# Minibinder substitutions against RnfABCDGE type electron transport complex subunit B

The target was RnfABCDGE type electron transport complex subunit B from Pseudomonadota, possibly a single domain of it.

Target sequence: MQNPDLIIPTGKYLARIDEQQCIGCTLCIKACPFDAIVGASRHMHTVITRYCTGCRLCIPPCPVDCITLEANTRFDRIHKTVPSCEQRKLKKEFAAFSRDNRKRRTQRLESVRQERQTLFERRKKELSLNK

Starting binder sequence: SFYRRVLDARGIGSEETRELLARVFSEDELEDLFIMAMMDEDLLRRIAARAERASGSVDALREEVLALFRADGYDVQ

The two are predicted to dock like this:
Amino acid sequence: MQNPDLIIPTGKYLARIDEQQCIGCTLCIKACPFDAIVGASRHMHTVITRYCTGCRLCIPPCPVDCITLEANTRFDRIHKTVPSCEQRKLKKEFAAFSRDNRKRRTQRLESVRQERQTLFERRKKELSLNK
Amino acid sequence: SFYRRVLDARGIGSEETRELLARVFSEDELEDLFIMAMMDEDLLRRIAARAERASGSVDALREEVLALFRADGYDVQ
Repeated sequence: MQNPDLIIPTGKYLARIDEQQCIGCTLCIKACPFDAIVGASRHMHTVITRYCTGCRLCIPPCPVDCITLEANTRFDRIHKTVPSCEQRKLKKEFAAFSRDNRKRRTQRLESVRQERQTLFERRKKELSLNK
Repeated sequence: SFYRRVLDARGIGSEETRELLARVFSEDELEDLFIMAMMDEDLLRRIAARAERASGSVDALREEVLALFRADGYDVQ
């Protein structure tokens, strides 16, 4: 398998968060299917460019409209300098990387859901026993 | 679902189009295809347009959509 740090984003656009306007609401993190956005509650957020597909799903939830799309100039330069077969290879590699990122996110979210449900049932049982 | 969120974010496709795609492909197939398609707005619009104009069998639509991906260099089956 190729080194994933060498995989480049091949979407036409990349999301960019204006960190000065960001209020830290975490809605963009929840919307991103690829875990490309990092941050914590009430802290500014940022996009990890190498994970971003340009899908735009983070934009509508932002209450302050601080997320924009910027052209992916790195891939545009590569498009101009490499043969079509190599461009297709780069696109396939990034698509596979993105599928893996989405699968990992889905597994992470399911694990969090299961942990939260377990804690809820434990607390519910404890409250019933303390009547 | 993922593919519906992608179409909604772009304002592409009717509910009938989304339902037709779900008859043609499984949810897992739609996730994989739309991860690729969302990176290329032209491909996404062609998929929706082909589904909107579908007058043939469900099998014919499936192969037409896969052909769009293959024309852009994706290895889909």

All structures and changes in binding described here came from prediction, not from measurement.

## Trial 1: Phe2Ala/Ile35Leu

With Phe2Ala/Ile35Leu, predicted binding went down sharply from that of the starting design, which remained the parent. Binder Phe2, in helix 1, had rested against target Pro33, Phe34 and Arg102, and binder Ile35, in helix 3, against target Phe34 and Arg99. The variant could not be placed reliably. Removing a ring and reshaping a branched side chain may have spoiled the hydrophobic fit around target Phe34.

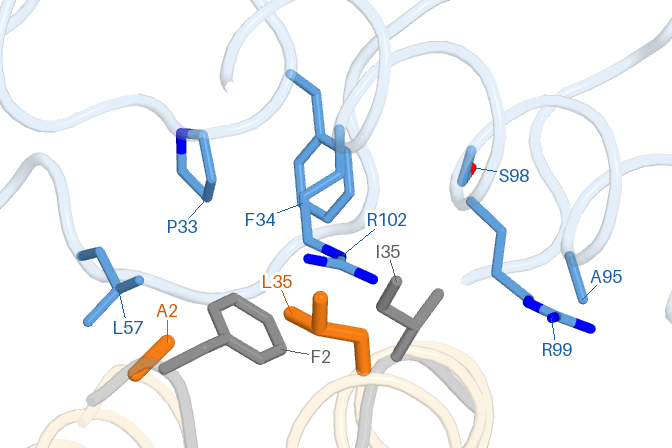
Phe2Ala and Ile35Leu, with old side chains in gray, new ones in orange, and target residues, including Pro33, Phe34, Arg99 and Arg102, in blue. These views use one predicted model apiece and draw its polar contacts as dashes; the text follows the consensus of the predictions, so the two can differ.

## Trial 2: Val6Ala/Gly73Ala

When the binder underwent Val6Ala/Gly73Ala, its complex was predicted to form less readily, and the parent was kept. Binder Val6 had only grazed target Leu57, and Gly73, in a binder loop, had just reached target Arg88 and Lys92. No dependable binding arrangement emerged. Such light contacts explain little, although the loop may need the backbone freedom of glycine.

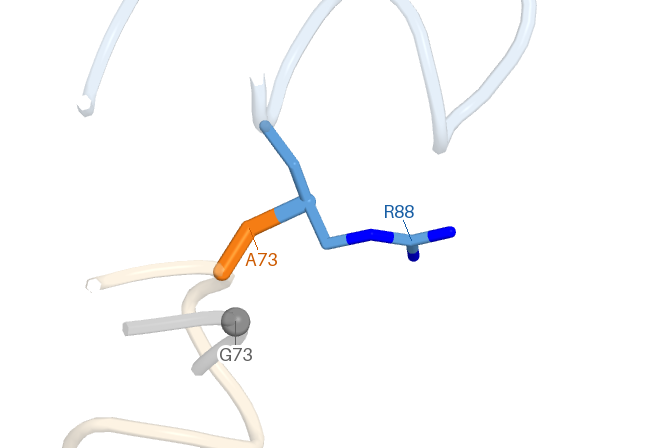
Gly73Ala beside target Arg88.

## Trial 3: Met38Tyr/Tyr74Arg

The modelled interaction between the target and the Met38Tyr/Tyr74Arg variant suffered badly, and the pair was dropped. Binder Met38, in helix 3, had nestled against target Phe34, Thr53 and Cys55, while binder Tyr74 brushed target Lys91 and Lys92. The variant's position was uncertain. A rigid ring may not fit where flexible methionine did, and arginine could have been repelled by the lysines.

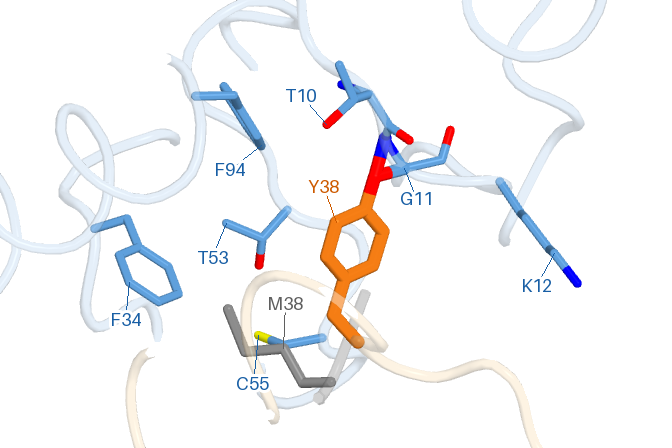
Met38Tyr among target residues including Phe34, Thr53, Cys55 and Phe94.

## Trial 4: Asp32Asn/Met38Phe

The Asp32Asn/Met38Phe substitutions greatly reduced predicted affinity, so the parent stood. Binder Asp32 had lain against target Arg99, and asparagine removed its complementary charge. Phenylalanine again put a ring in place of the methionine facing target Phe34, Thr53 and Cys55, and again no trustworthy complex resulted. That site may be too tight for aromatics, though neither ring was tried alone.

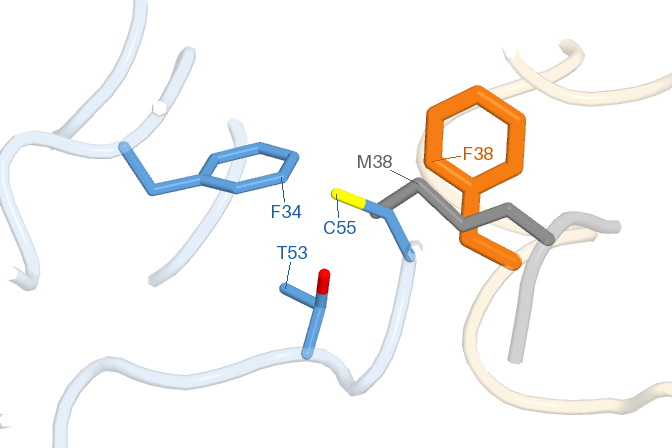
Met38Phe with target Phe34, Thr53 and Cys55.

## Trial 5: Asp40Glu/Glu41Asp

In the Asp40Glu/Glu41Asp variant, predicted recognition of the target was better, and it became the parent. In this binder loop, Asp40 had lacked a steady partner and Glu41 had hardly reached target Arg56. The longer Glu40 now formed a salt bridge with target Lys91, and the shorter Asp41 formed one with target Lys12. Binder Asp32 also gained a bridge to target Arg99. Net charge was unchanged, so the benefit probably came from where the carboxylates sat.

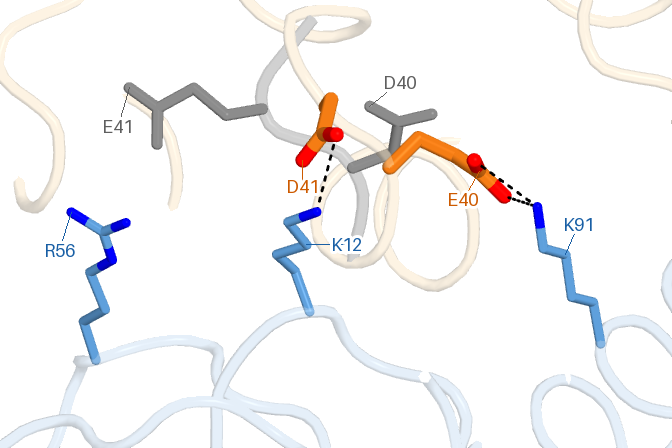
Asp40Glu and Glu41Asp with target Lys12, Arg56 and Lys91.

## Trial 6: Arg10Leu/Asp75Pro

With Arg10Leu/Asp75Pro, computed binding went down, and neither substitution was kept. Binder Arg10, in helix 1, had hydrogen-bonded to the backbone of target Gly54 and lain against target Arg56 despite their like charges. Leucine kept only the Arg56 contact. Binder loop position 75 skimmed target Lys92 both before and after. Elsewhere, binder Phe2 left target Arg102 and binder Met39 left target Gly11, and new contacts, including a bridge from binder Asp28 to target Arg102, apparently did not compensate.

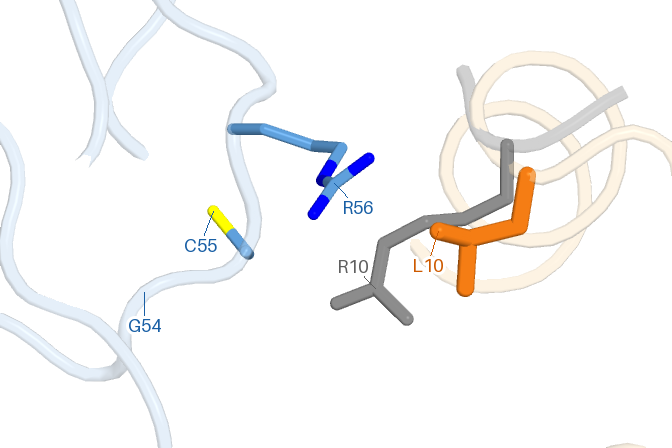
Arg10Leu with target Gly54, Cys55 and Arg56.

## Trial 7: Leu43Phe/Ala67Glu

The predicted interaction between the target and the Leu43Phe/Ala67Glu variant benefited, and both substitutions were carried forward. Neither binder position, in helices 4 and 5 respectively, held a steady target contact before or after. New packing appeared elsewhere: binder Val6, Glu31 and Ile35 met target Leu57, Arg99 and Ala95, respectively, while binder Met39 lost target Thr53. The effect was presumably indirect, perhaps through how the helices settled together.

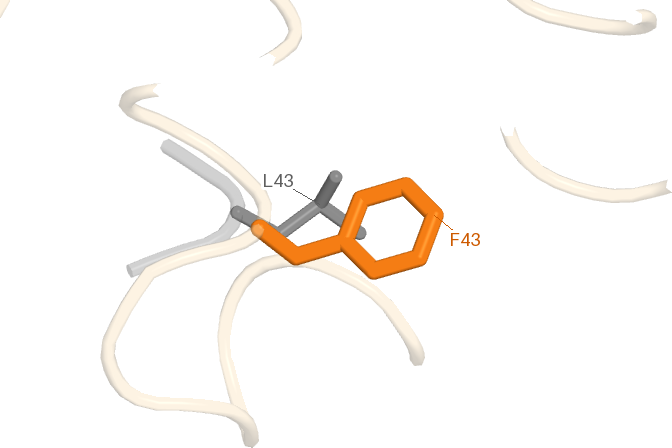
Leu43Phe, with no target residue near enough to be drawn.

## Trial 8: Arg10His/Arg62Lys

The Arg10His/Arg62Lys substitutions were roughly neutral with respect to predicted affinity, and the parent was retained. Binder His10 stayed against target Arg56 without the hydrogen bond to target Gly54, and position 62, in binder helix 5, remained out of contact. Binder Ala9 gained packing with target Arg56, while binder Arg5 lost its hydrogen bond to the backbone of target Ala31. Histidine is mostly uncharged, so reduced repulsion may have offset the lost bonds.

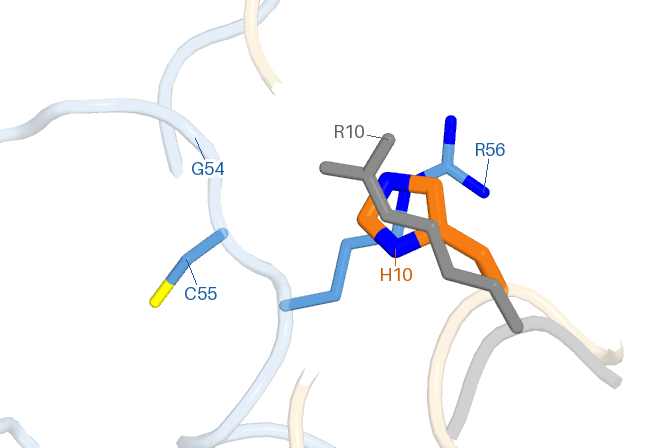
Arg10His with target Gly54, Cys55 and Arg56.

## Trial 9: Arg5Lys/Arg10Glu

In the Arg5Lys/Arg10Glu variant, modelled recognition was far poorer, leaving the parent in place. Binder Lys5 still touched target Leu57 but did not bond to target Ala31. Binder Glu10 traded the bond to target Gly54 for a salt bridge with target Arg56. Binder Val6, Glu31 and Met36 lost their packing with target Leu57, Arg99 and Lys91, respectively. This wider loosening may have outweighed both the bridge and new backbone hydrogen bonds from binder Asp72 and Gly73.

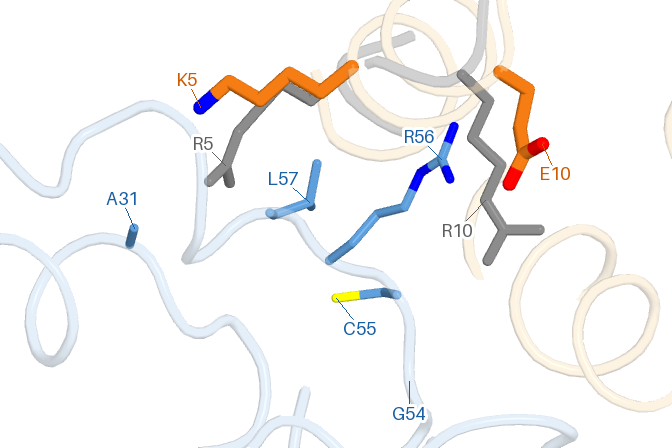
Arg5Lys and Arg10Glu with target residues including Ala31, Gly54, Arg56 and Leu57.

## Trial 10: Leu20Ala/Asp41Glu

With Leu20Ala/Asp41Glu, predicted binding fell steeply, and the variant was set aside. Lengthening binder residue 41 moved its salt bridge from target Lys12 to target Arg56, and binder Val6, Glu31 and Met36 lost the same packing as in trial 9. Binder position 20, in helix 2, had no stable target contact in either form, but alanine there might have weakened the fold. Either substitution could have been responsible.

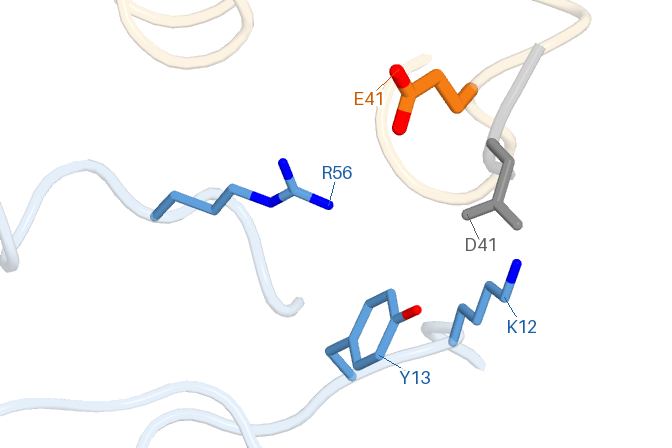
Asp41Glu with target Lys12, Tyr13 and Arg56.

## Trial 11: Arg5Glu/Glu31Asn

After Arg5Glu/Glu31Asn, the complex was expected to form much less readily, and the parent stayed. Binder Glu31, in helix 3, had lain along target Arg99 and Arg102, forming a salt bridge with the latter. Neutral asparagine merely touched Arg102. Binder Glu5 kept contact with target Leu57 but not the bond to target Ala31, and binder Asp32 lost its bridge to target Arg99. Losing the acidic partners of both arginines plausibly contributed.

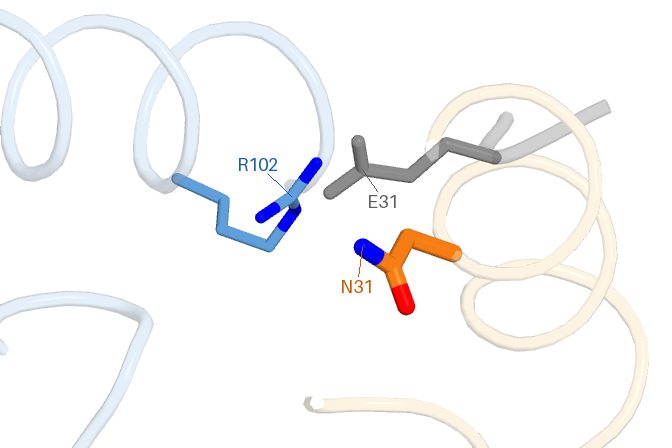
Glu31Asn beside target Arg102, with the old binder laid onto the new pose.

## Trial 12: Ile35Leu/Asp41Tyr

The computed interaction between the target and the Ile35Leu/Asp41Tyr variant suffered severely, and it was discarded. Binder Ile35 had fitted among target Phe34, Ala95, Ser98 and Arg99, and binder Asp41 had paired with target Lys12, a salt bridge that tyrosine cannot make. As in trial 1, a design containing Leu35 had no reliable placement. This suggested a preference for the shape of isoleucine, without isolating it.

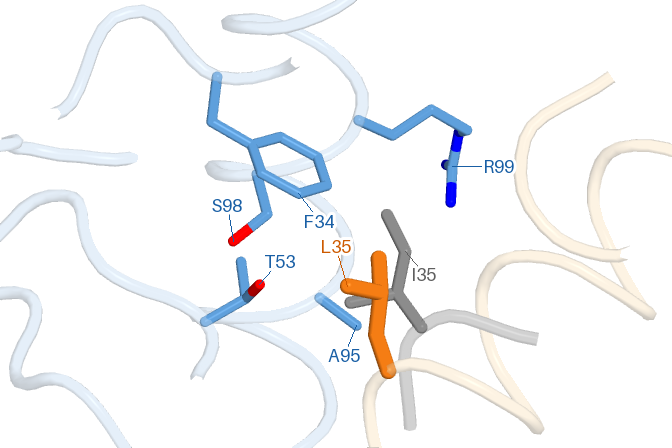
Ile35Leu among target residues including Phe34, Ala95, Ser98 and Arg99.

## Trial 13: Arg5Glu/Asp41Glu

The Arg5Glu/Asp41Glu substitutions strongly reduced modelled affinity and were not kept. Binder Glu5 again touched target Leu57 without bonding to target Ala31. Binder Glu41 gave up target Lys12 and this time found no lasting partner. Binder Met36 also came away from target Lys91 and Lys92. Together with trials 5 and 10, this was consistent with aspartate having the more suitable length at position 41.

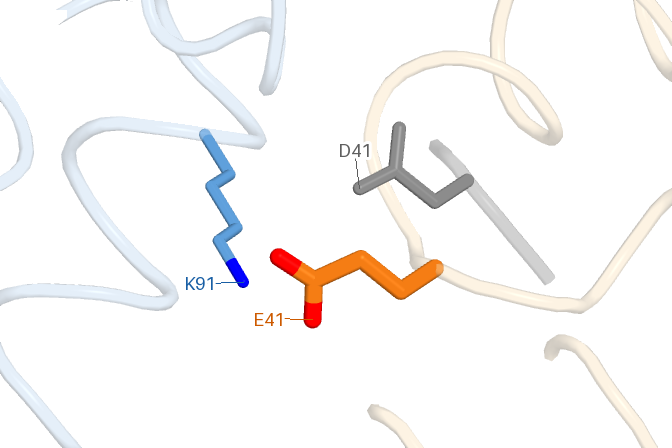
Asp41Glu and target Lys91, with the old binder superimposed on the new pose.

## Trial 14: Arg5Ile/Glu31Asn

In the Arg5Ile/Glu31Asn variant, predicted recognition was much poorer, so the parent was unchanged. Binder Ile5 lay against target Leu57, but its side chain could donate no hydrogen bond. Binder Asn31 scarcely reached target Arg102, which also lost contact with binder Phe2. Glu31Asn had now fared badly beside both an acidic and a hydrophobic residue 5, although each variant also lacked the original arginine there.

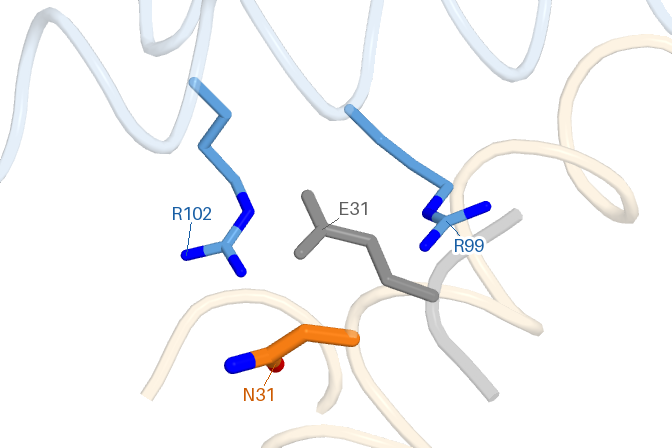
Glu31Asn with target Arg99 and Arg102.

## Trial 15: Arg10His/Glu31Val

With Arg10His/Glu31Val, predicted binding dropped far below that of the parent, which was kept. The substitutions replaced the binder arginine that bonded to target Gly54 and the glutamate that paired with target Arg102, and the resulting complex was too uncertain to interpret. Because Arg10His had been tolerated in trial 8, loss of the acid at binder position 31 was the likelier cause.

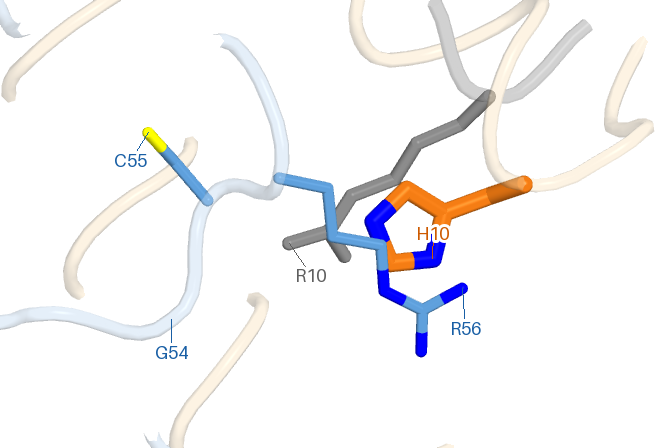
Arg10His near target Gly54, Cys55 and Arg56.

## Trial 16: Val6Ile/Tyr74Phe

When the binder underwent Val6Ile/Tyr74Phe, its complex was predicted to form far less readily, and the pair was rejected. Binder Ile6 met target Leu57 as valine had. Binder Tyr74 had rested on target Arg88 and Lys92, whereas phenylalanine, lacking the hydroxyl, kept only Lys92. Target Lys12 lost its backbone hydrogen bond with binder Met39 and its packing with binder Asp41. These modest differences did not fully explain so large a decline.

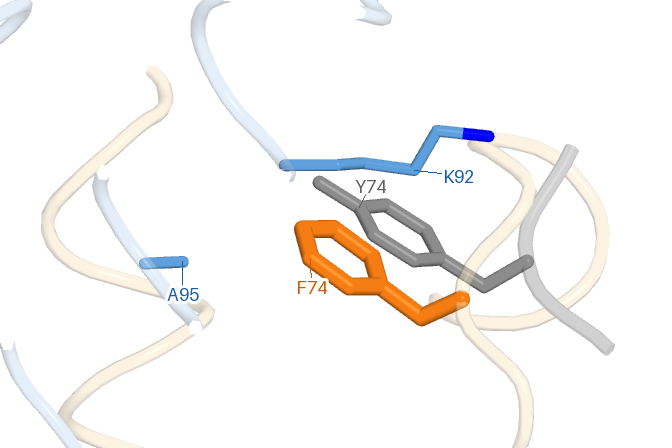
Tyr74Phe with target Lys92 and Ala95, the old binder overlaid on the new pose.

## Trial 17: Arg10Asn/Asp32Glu/Ile35Lys/Met38Arg

The predicted interaction between the target and the Arg10Asn/Asp32Glu/Ile35Lys/Met38Arg variant suffered heavily, and the parent stood. Binder Arg10 had bonded to target Gly54, binder Asp32 had bridged to target Arg99, and binder Ile35 and Met38 had both covered target Phe34. No credible placement was found. Positive side chains probably suited this hydrophobic patch and its basic surroundings poorly, but the four effects could not be separated.

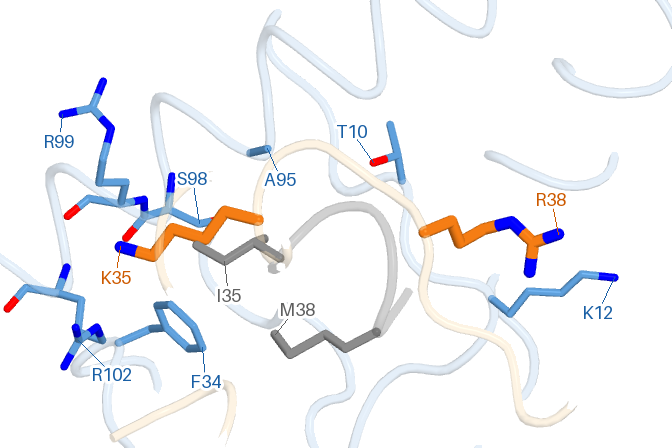
Ile35Lys and Met38Arg near target residues including Lys12, Phe34, Arg99 and Arg102, with the variant laid onto the earlier design's pose.

## Trial 18: Phe2Tyr/Arg10His/Asp28His/Glu29Asp

The Phe2Tyr/Arg10His/Asp28His/Glu29Asp substitutions enhanced predicted affinity, and all were adopted. Binder Tyr2 preserved the ring's contacts with target Pro33, Phe34 and Arg102, though not the parent's contact with target Leu57. Binder His10 lay against target Arg56 without the like charge or the bond to target Gly54. Binder positions 28 and 29 made no steady target contact before or after, and binder Arg5 lost its hold on target Ala31 and Leu57. Reduced repulsion may have helped, but the contacts did not clearly explain the gain.

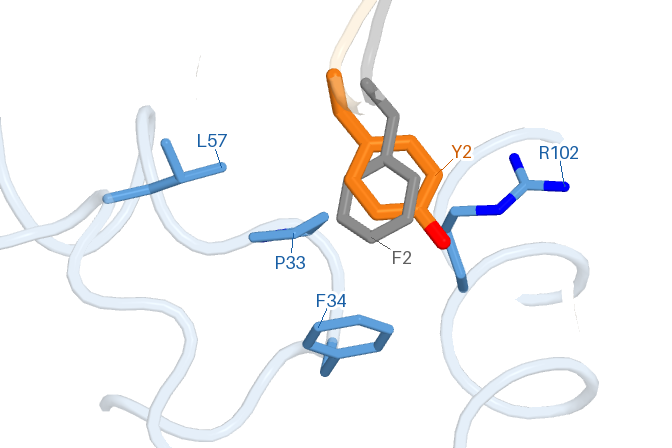
Phe2Tyr with target Pro33, Phe34, Leu57 and Arg102.

## The resulting design

The best design was that of trial 18, carrying Phe2Tyr/Arg10His/Asp28His/Glu29Asp/Asp40Glu/Glu41Asp/Leu43Phe/Ala67Glu. It was predicted to bind far better than the starting design, and its interface was modelled with confidence.

Final binder sequence: SYYRRVLDAHGIGSEETRELLARVFSEHDLEDLFIMAMMEDDFLRRIAARAERASGSVDALREEVLELFRADGYDVQ

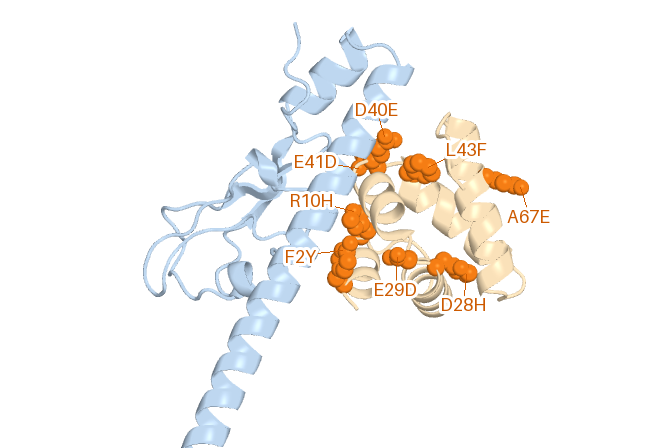
The whole final complex, with the target in pale blue, the binder in pale orange and side chains that differ from the start as orange spheres.

## What the target wants from a binder

The predictions favored a hydrophobic centre on target Phe34, supplied by an aromatic ring at binder position 2, isoleucine at 35 and flexible methionine at 38. Nearby, binder Met39 met target Gly11 and Phe94 and shared a backbone hydrogen bond with target Lys12. Binder Val6 added packing on target Leu57, and binder Met36 and Tyr74 between them covered target Arg88, Lys91 and Lys92.

Around that centre, they favored well-placed acids: binder Glu31, Asp32, Glu40 and Asp41 paired with target Arg102, Arg99, Lys91 and Lys12, respectively, and Asp41 also hydrogen-bonded to target Tyr13. Histidine or arginine served at binder position 10, beside target Arg56.

The predictions argued against alanine at binder position 2, leucine or lysine at 35, rings or arginine at 38, neutral residues at 31 or 32, and longer side chains at 41. Variants replacing binder Arg5, Val6, Gly73 or Tyr74 also fared worse, even when the change was conservative. Since every substitution came with at least one other, these preferences are inferences from combinations.